The target is a protein from Blautia that contains a helix-turn-helix domain, and the sequence here may be just one domain of it.

Target sequence: VYKRQTFHRNFNQYLNDARLNYACHRLENTSDSITNICLDSGFESQRTFNRVFKERYKISPSDYRSTCLKDMLS

The binder is a nanobody, numbered sequentially along its chain rather than by an antibody scheme.

Starting binder: QVQLQESGGGLVQAGGSLRLSCAASGSISSIKDVGWYRQAPGKEREFVAGIRRRRIKVYADSVKGRFTISRDNDTVYLQMNSLKPEDTAVYYCAATTLYLLTTADAYDYWGQGTQVTVSS

Predicted structure:
């Protein structure tokens, strides 16, 4: 499939998308601490991580993990 | 390798309801996010709603409280209530293997669209 239609994100949006993609994968597939996931994802602080994550997904990283666990066990 | 087919569009009076369906087929086990987007004539395509798994749901402010996204197996639904003329658009289903929900340029797979027309 060719992605001819391009939506132009600025550089910061692109970086945060990559960081969030990595973070979500870790939150779903590991029991690693939220602090370690934040740092390994490339965020400068947990405050920034929580804000960016919540702006995108409308829930906190910890609530995201809890929700994913519920979906997996159901 | 993923194919999406929208259905459920049509003509409805203002205040009415429609339910859109998006059936996914093909190599769907890797799909993370499914979203609905819409495009009115002369406007850019805009995000409407997105779903990850069954419970992680995000809505555009303009539809919050009126539209509900849901999922049953390989089919994603958009229940549209209290429809307004400004909801008139072609509605597209989109899917991605990434964890992005609201970011359209990361969506790899798009359906052909279904027309929703809301008359006064």
């Amino acid at each position: 499939v060719y992605k001819r239609q391009t939506f132009h994100r600025n550089f910061n949006q692109y970086l945060n998308d990559a960081r969030l993609n990595y973070a979500c994968h870790r939150l779903e597939n590991t029991s690693d601490s939220i602090t370690n996931i934040c740092l390994d994802s490339g965020f400068e602080s947990q405050r920034t991580f929580n804000r960016v994550f919540k702006e995108r997904y409308k829930i906190s990283p910890s609530d995201y993990r809890s929700t994913c666990l519920k979906d997996m066990l159901s | 390798q993923v194919q999406l087919q929208e259905s459920g569009g049509g003509l409805v009076q203002a205040g009415g309801s429609l339910r859109l369906s998006c059936a996914a087929s093909g190599s769907i086990s890797s799909i993370k996010d499914v979203g609905w987007y819409r495009q009115a004539p002369g406007k850019e395509r805009e995000f409407v709603a997105g779903i990850r798994r069954r419970r992680i749901k995000v809505y555009a402010d303009s539809v919050k409280g009126r539209f509900t996204i849901s999922r049953d197996n390989d089919t994603v639904y958009l229940q549209m209530n209290s429809l307004k003329p400004e909801d008139t658009a072609v509605y597209y289903c989109a899917a991605t293997t990434l964890y992005l929900l609201t970011t359209a340029d990361a969506y790899d797979y798009w359906g052909q669209g279904t027309q929703v027309t809301v008359s006064s």

The site is mostly helical, taking in the target's D17 to N29 stretch and the region from R56 onward. At the start, the binder's CDR2 loop lies against target Y57, Y64, T67 and D71, its CDR3 loop meets N21, C24, H25 and Y57, and both reach E28. Every structure and binding outcome here comes from modeling, not measurement. Each mutant is compared with the parent, the best design so far. Substitutions are always in the binder, and the residues they contact are the target's.

Imagine a mutant that differs from the parent only by R54→N, L98→Q and D105→Q. How would its affinity compare? It is predicted to be lower. The original residues only graze the target: R54 in CDR2 at D71, and in CDR3, L98 at N21 and D105 at F7 and R9. The mutant cannot be placed reliably, and such faint contacts do not explain why.

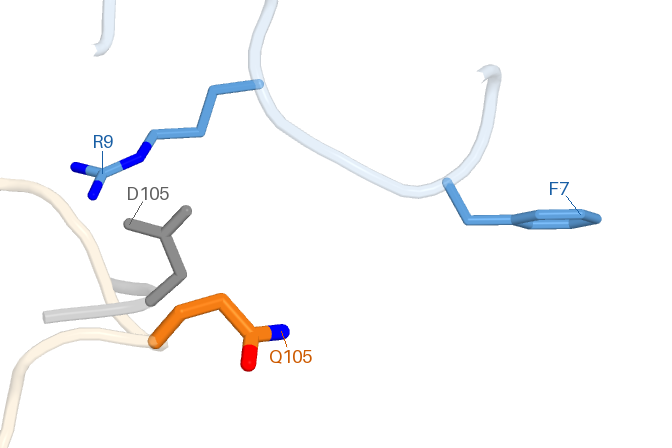
D105→Q near target F7 and R9, with the old side chain gray, the new one orange and target residues blue. Dashes in these pictures mark polar contacts in a single prediction; the text follows the consensus of the predictions, so the two can differ.

Would you expect Y99→S with L100→I to destabilize the complex? Yes, it is likely destabilized. Binder Y99 lies against N21, C24, H25 and E28, hydrogen-bonds to E28, and makes backbone hydrogen bonds with N21 and Y57, while L100 just brushes R56. The new pose is uncertain, but serine is probably too small to replace the ring.

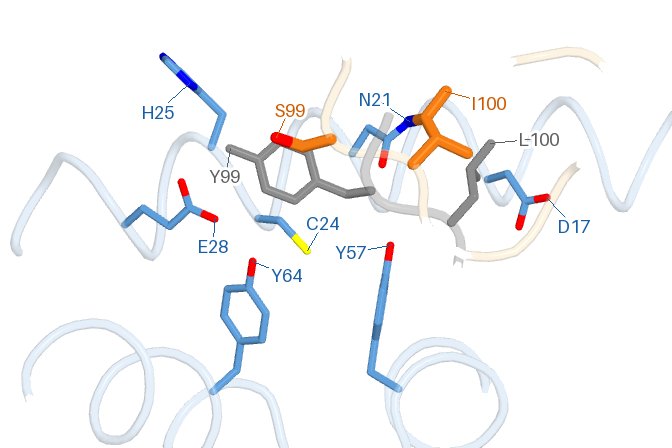
Y99→S and L100→I near target N21, C24, H25 and E28.

Do R53→P, I56→R and V58→T improve recognition of the target? No, predicted recognition worsens. In the parent's CDR2, R53 forms a salt bridge with E28, I56 rests on Y64 and T67, and V58 on Y57 and K58. No dependable pose emerges. Losing the bridge, stiffening the loop or making greasy contacts polar could each be responsible.

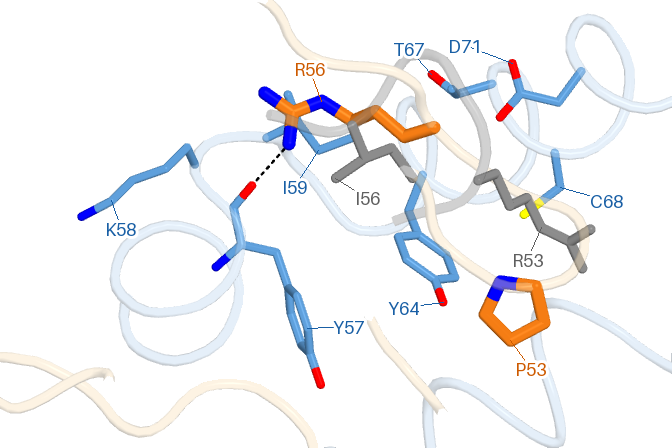
I56→R and R53→P near target Y64, T67, C68 and D71.

Any binding penalty from L98→F and Y99→T? Yes, a penalty is predicted, and the mutant's placement is unclear. Binder L98 hardly meets N21, so a larger ring there may do little to make up for threonine's short reach across C24, H25 and E28.

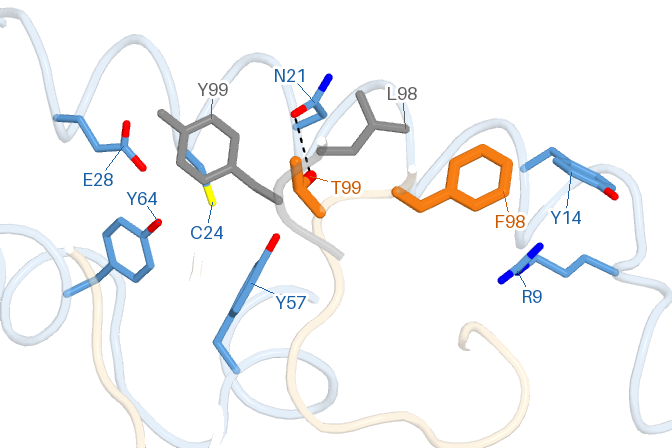
Y99→T and L98→F near target N21, C24 and E28.

Does the mutant with R52→E, Y99→F and A104→L lose affinity? Yes, affinity is expected to fall. Binder R52 lies against Y57 and Y64 and hydrogen-bonds to Y64, and A104 touches F7. Phenylalanine keeps the ring at 99 but lacks the hydroxyl, and glutamate reverses the charge at 52. Without a trustworthy pose, no one substitution can be blamed.

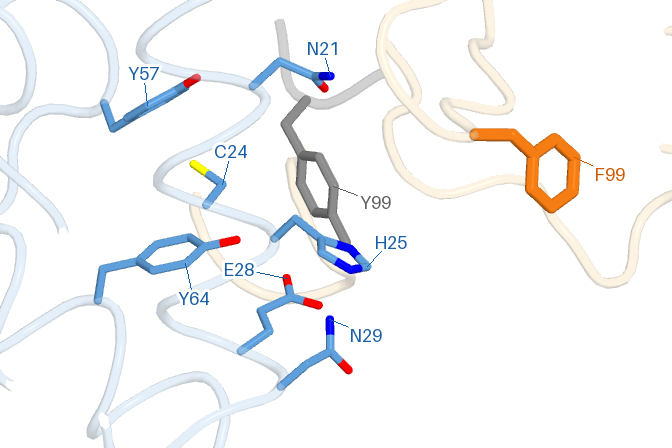
Y99→F, overlaid on the parent's pose, near target H25, E28 and N29.

Do L101→T and D105→F leave affinity intact? No, computed affinity drops. Binder L101 sits against Y57, whereas D105 is at the fringe by F7 and R9. The new contacts are unresolved, though a shorter, more polar threonine would plausibly cover the target's ring less well.

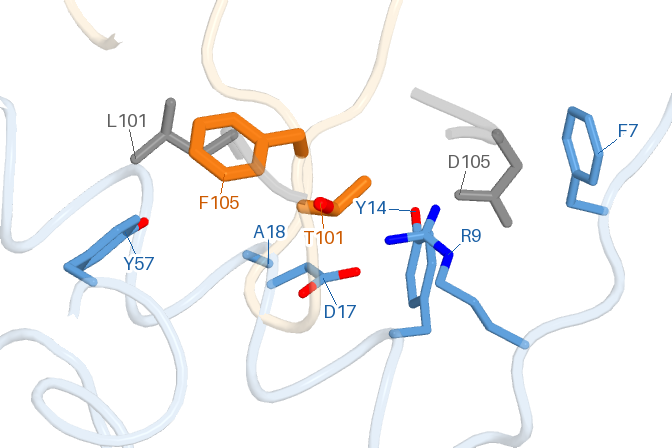
D105→F and L101→T, overlaid on the parent's pose, near target F7, R9 and Y57.

How would affinity compare with Y99→H and T103→D? It is predicted to be lower than the parent's. Binder T103 touches R9 and hydrogen-bonds to R56, so aspartate looks like a reasonable partner for them. But the mutant finds no clear position, and the smaller histidine may not span the surface that tyrosine covers.

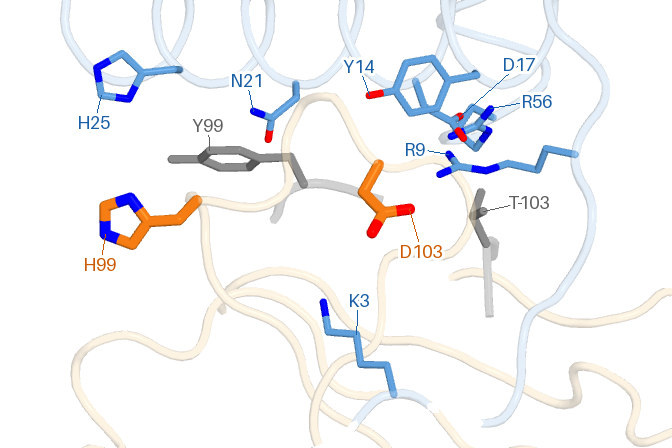
Y99→H and T103→D, overlaid on the parent's pose, near target R9, N21, H25 and R56.

Would you expect R53→S, V58→D and T103→N to destabilize the complex? Yes, the modeled complex is less stable, and its geometry is in doubt. Serine cannot reproduce the salt bridge from R53 to E28, aspartate puts a charge where valine meets Y57, and asparagine may disturb the hydrogen bond to R56.

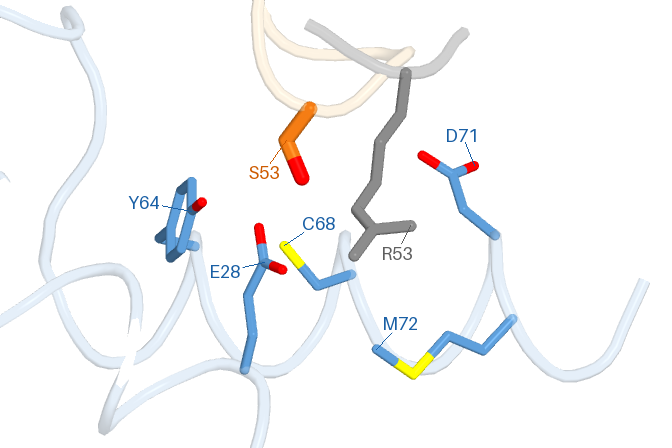
R53→S, overlaid on the parent's pose, near target E28 and D71.

Do R52→Q and D105→Y improve recognition? No, it is predicted to worsen, with no settled pose. Because binder D105 scarcely engages the target, suspicion falls on losing R52, whose long, flat-ended cation suits the rings of Y57 and Y64. The pair does not prove it.

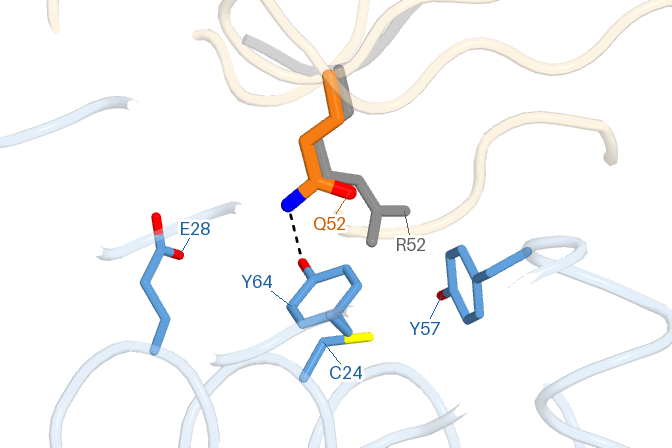
R52→Q near target E28, Y57 and Y64.

Any binding penalty from R55→S and A104→L? None; the prediction is a bonus. Binder R55 leans on T67 and forms a salt bridge with D71, while the new serine hydrogen-bonds to D71 through both side chain and backbone. Binder R54 gains a backbone hydrogen bond to D71, and R53 now touches C68. L104 gives up alanine's contact with F7 and finds no lasting replacement. A smaller residue at 55 may let CDR2 settle closer, though the two substitutions are not separated. This mutant becomes the parent.

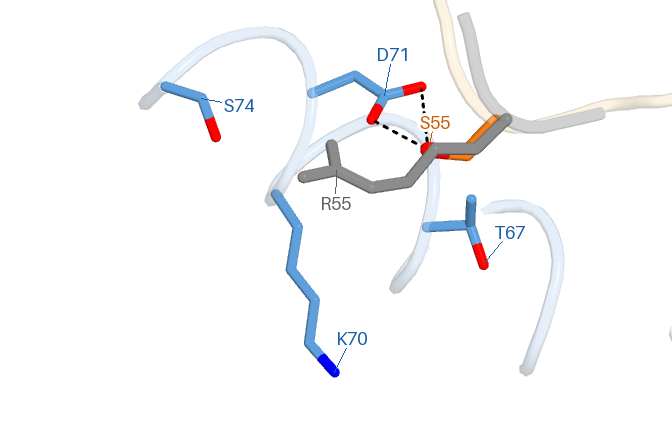
R55→S near target T67, D71 and S74.

Does the mutant with I56→L, L100→R and T102→Y lose affinity? Yes, and the predicted loss is large. In this parent, I56 meets Y64 and T67, L100 lies against D17 and N21, and T102 against R56. The mutant's pose is unreliable, but reshaping the first residue and enlarging the others may spoil a close fit.

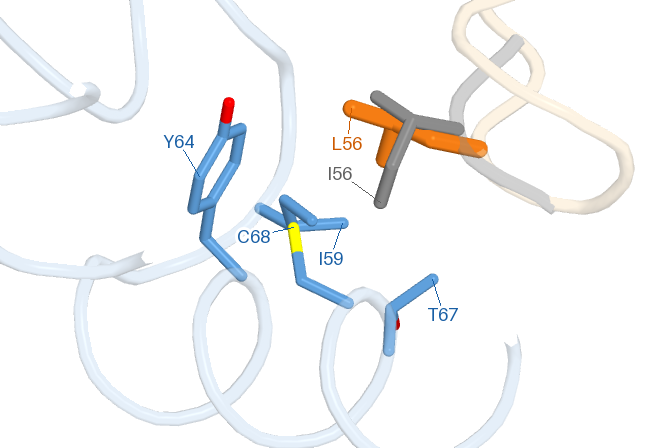
I56→L near target Y64, T67 and C68.

Do R53→E and Y99→P leave affinity intact? No, computed affinity drops sharply, and no credible pose remains. Glutamate would face the like charges of E28 and D71. Proline removes the ring at 99 along with the backbone NH, which could undo that residue's backbone hydrogen bonding.

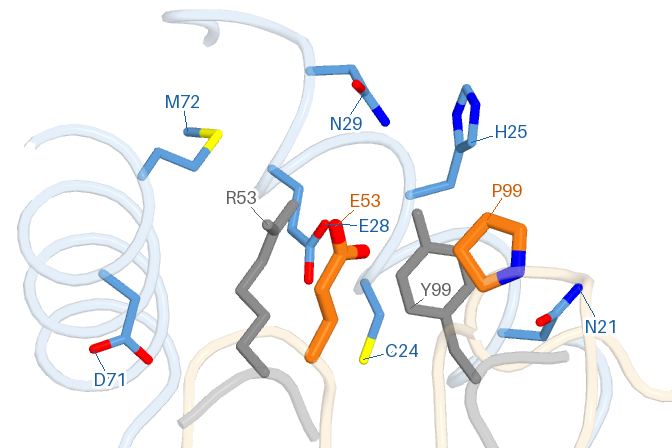
Y99→P and R53→E, overlaid on the parent's pose, near target N21, H25, E28 and D71.

Imagine changing only V58→I and L100→F. How would affinity compare? It is predicted to be lower. Both substitutions stay hydrophobic but add bulk, one against Y57 and K58, the other against D17 and N21. Crowding is possible, although the placement is too uncertain to show it.

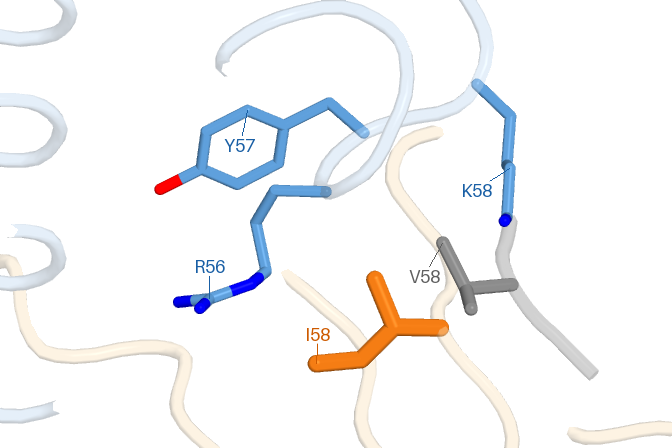
V58→I near target R56, Y57 and K58.

Would you expect I56→V and T103→S to destabilize the complex? Yes, it is likely destabilized. Each removes a methyl group, from I56 against Y64 and T67 and from T103, which now only skims D17 and R56. The mutant has no well-defined pose, and the old contacts offer little explanation.

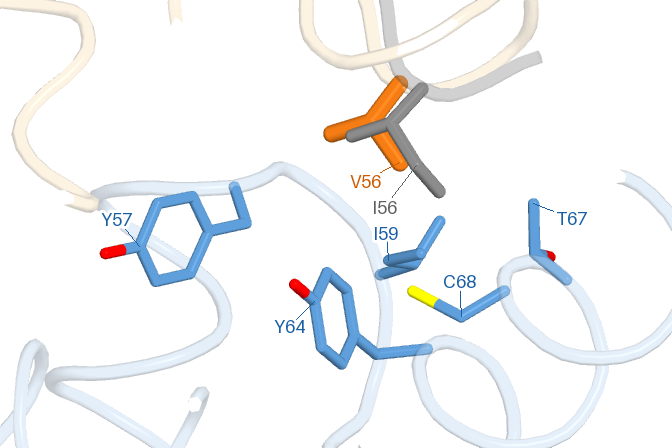
I56→V near target Y64, T67 and C68.

Do L100→Y, L101→R and T103→E improve recognition? No, predicted recognition is far worse, and the binder's position is unresolved. Tyrosine adds bulk beside D17 and N21, arginine replaces the nonpolar contact with Y57, and glutamate brings an acid near D17. Any of these might unseat CDR3.

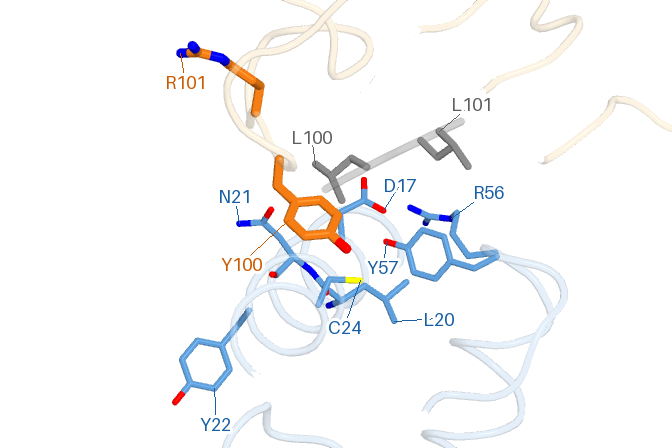
L100→Y and L101→R, overlaid on the parent's pose, near target D17, N21, R56 and Y57.

Any binding penalty from R52→N and L98→S? Yes, a large one is predicted, with no convincing pose. Asparagine lacks the reach and charge that R52 brings to Y57 and Y64. Binder L98 has only a glancing contact with N21, but it might help shape the loop.

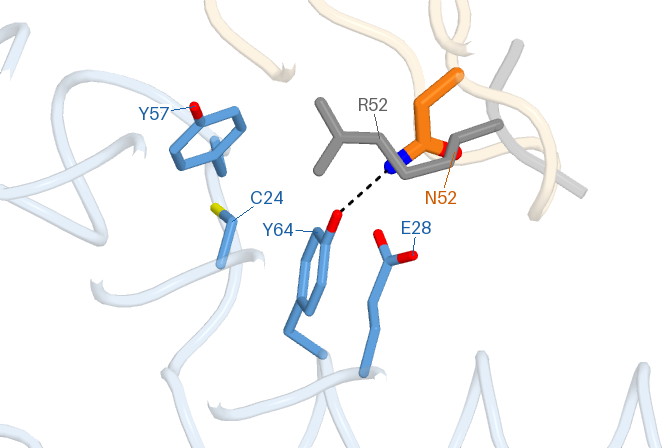
R52→N near target E28, Y57 and Y64.

Does the mutant with R53→K and L101→M lose affinity? No, it is predicted to gain a great deal. Lysine keeps the salt bridge to E28 and the contacts with C68 and D71, and also lies against E28. Methionine rests on Y57 as leucine does, while binder L100 gains a backbone hydrogen bond to R56. The flexible methionine may let CDR3 seat better, but such modest changes do not fully explain the gain or assign it. This mutant becomes the parent.

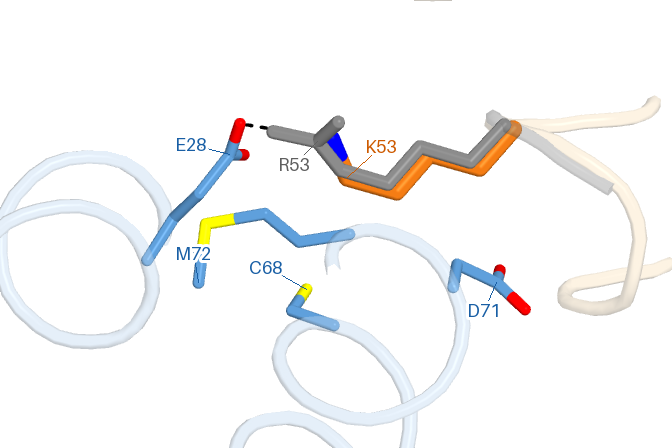
R53→K near target E28, C68 and D71.

Do D33→T, V34→F and K53→R leave affinity intact? Predicted affinity actually increases. Positions 33 and 34, in CDR1, make no persistent target contact before or after. The restored R53 keeps the E28 bridge and extends to M72. Binder R52 leaves Y57 and Y64 for its own salt bridge with E28, and R54 settles against D71, hydrogen-bonding to its backbone. The CDR1 substitutions may act indirectly on neighboring loops. All three are carried forward in the new parent.

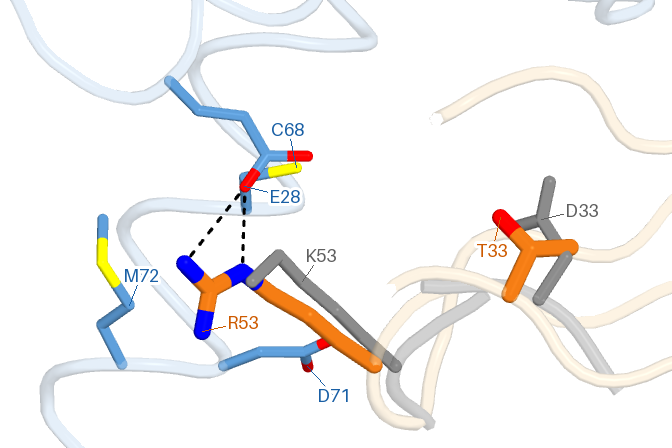
K53→R and D33→T, with target E28, C68, D71 and M72.

How would affinity compare with R53→M and I56→V? It is predicted to be roughly unchanged, so the parent stays. Methionine loses the E28 salt bridge but still lies along C68, D71 and M72. Valine keeps Y64 and T67 and trades C68 for I59. Length may matter more than charge at 53 here, perhaps because binder R52 also pairs with E28 in this parent.

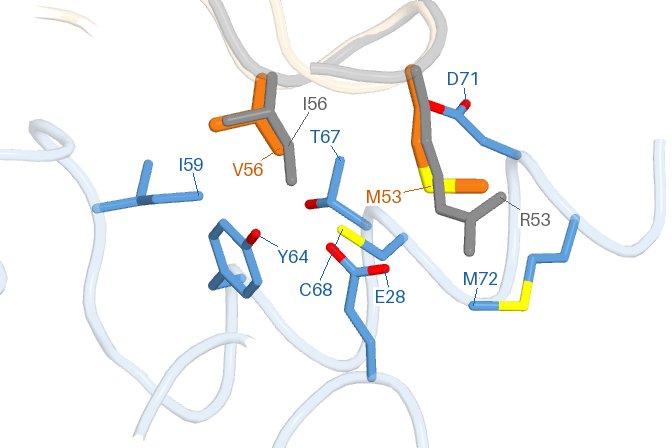
R53→M and I56→V near target E28, I59, Y64, C68 and M72.

The best design carries D33→T, V34→F, R55→S, L101→M and A104→L. It is predicted to bind far better than the start, with a confidently modeled interface.

Final binder: QVQLQESGGGLVQAGGSLRLSCAASGSISSIKTFGWYRQAPGKEREFVAGIRRRSIKVYADSVKGRFTISRDNDTVYLQMNSLKPEDTAVYYCAATTLYLMTTLDAYDYWGQGTQVTVSS

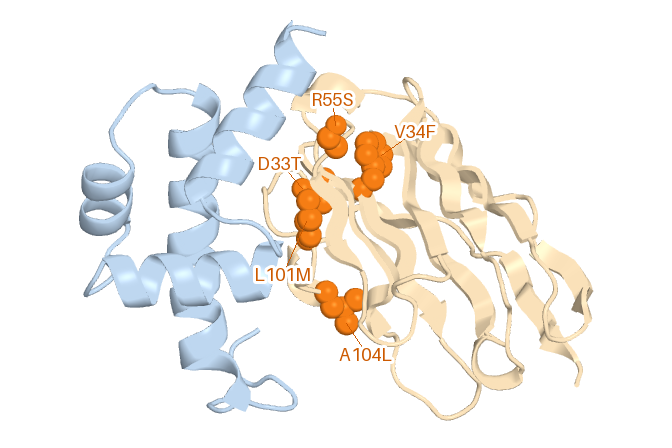
The final complex, with the target pale blue, the binder pale orange and side chains that differ from the start as orange spheres.

What does this target want? Since every mutant combines substitutions, the preferences are inferences. In CDR3, the predictions favor tyrosine at 99, covering target C24, H25 and E28, hydrogen-bonding to H25 and N29, and holding N21 and Y57 through backbone hydrogen bonds. Beside it they favor leucine at 100 against D17 and N21, a flexible nonpolar methionine at 101 against Y57, and threonines at 102 and 103 by R56.

In CDR2, they favor arginine at 52, paired with target E28, and a long side chain at 53, whether arginine, lysine or methionine, along C68 and D71. Arginine at 54 and a small serine at 55 supply hydrogen bonds to D71. Compact, branched hydrophobic residues suit 56 and 58, against Y64 and Y57 respectively.

The predictions argue against replacing binder Y99 or R52, putting a short, acidic or proline residue at 53, adding bulk at 100, or placing charges at 56, 58 and 101.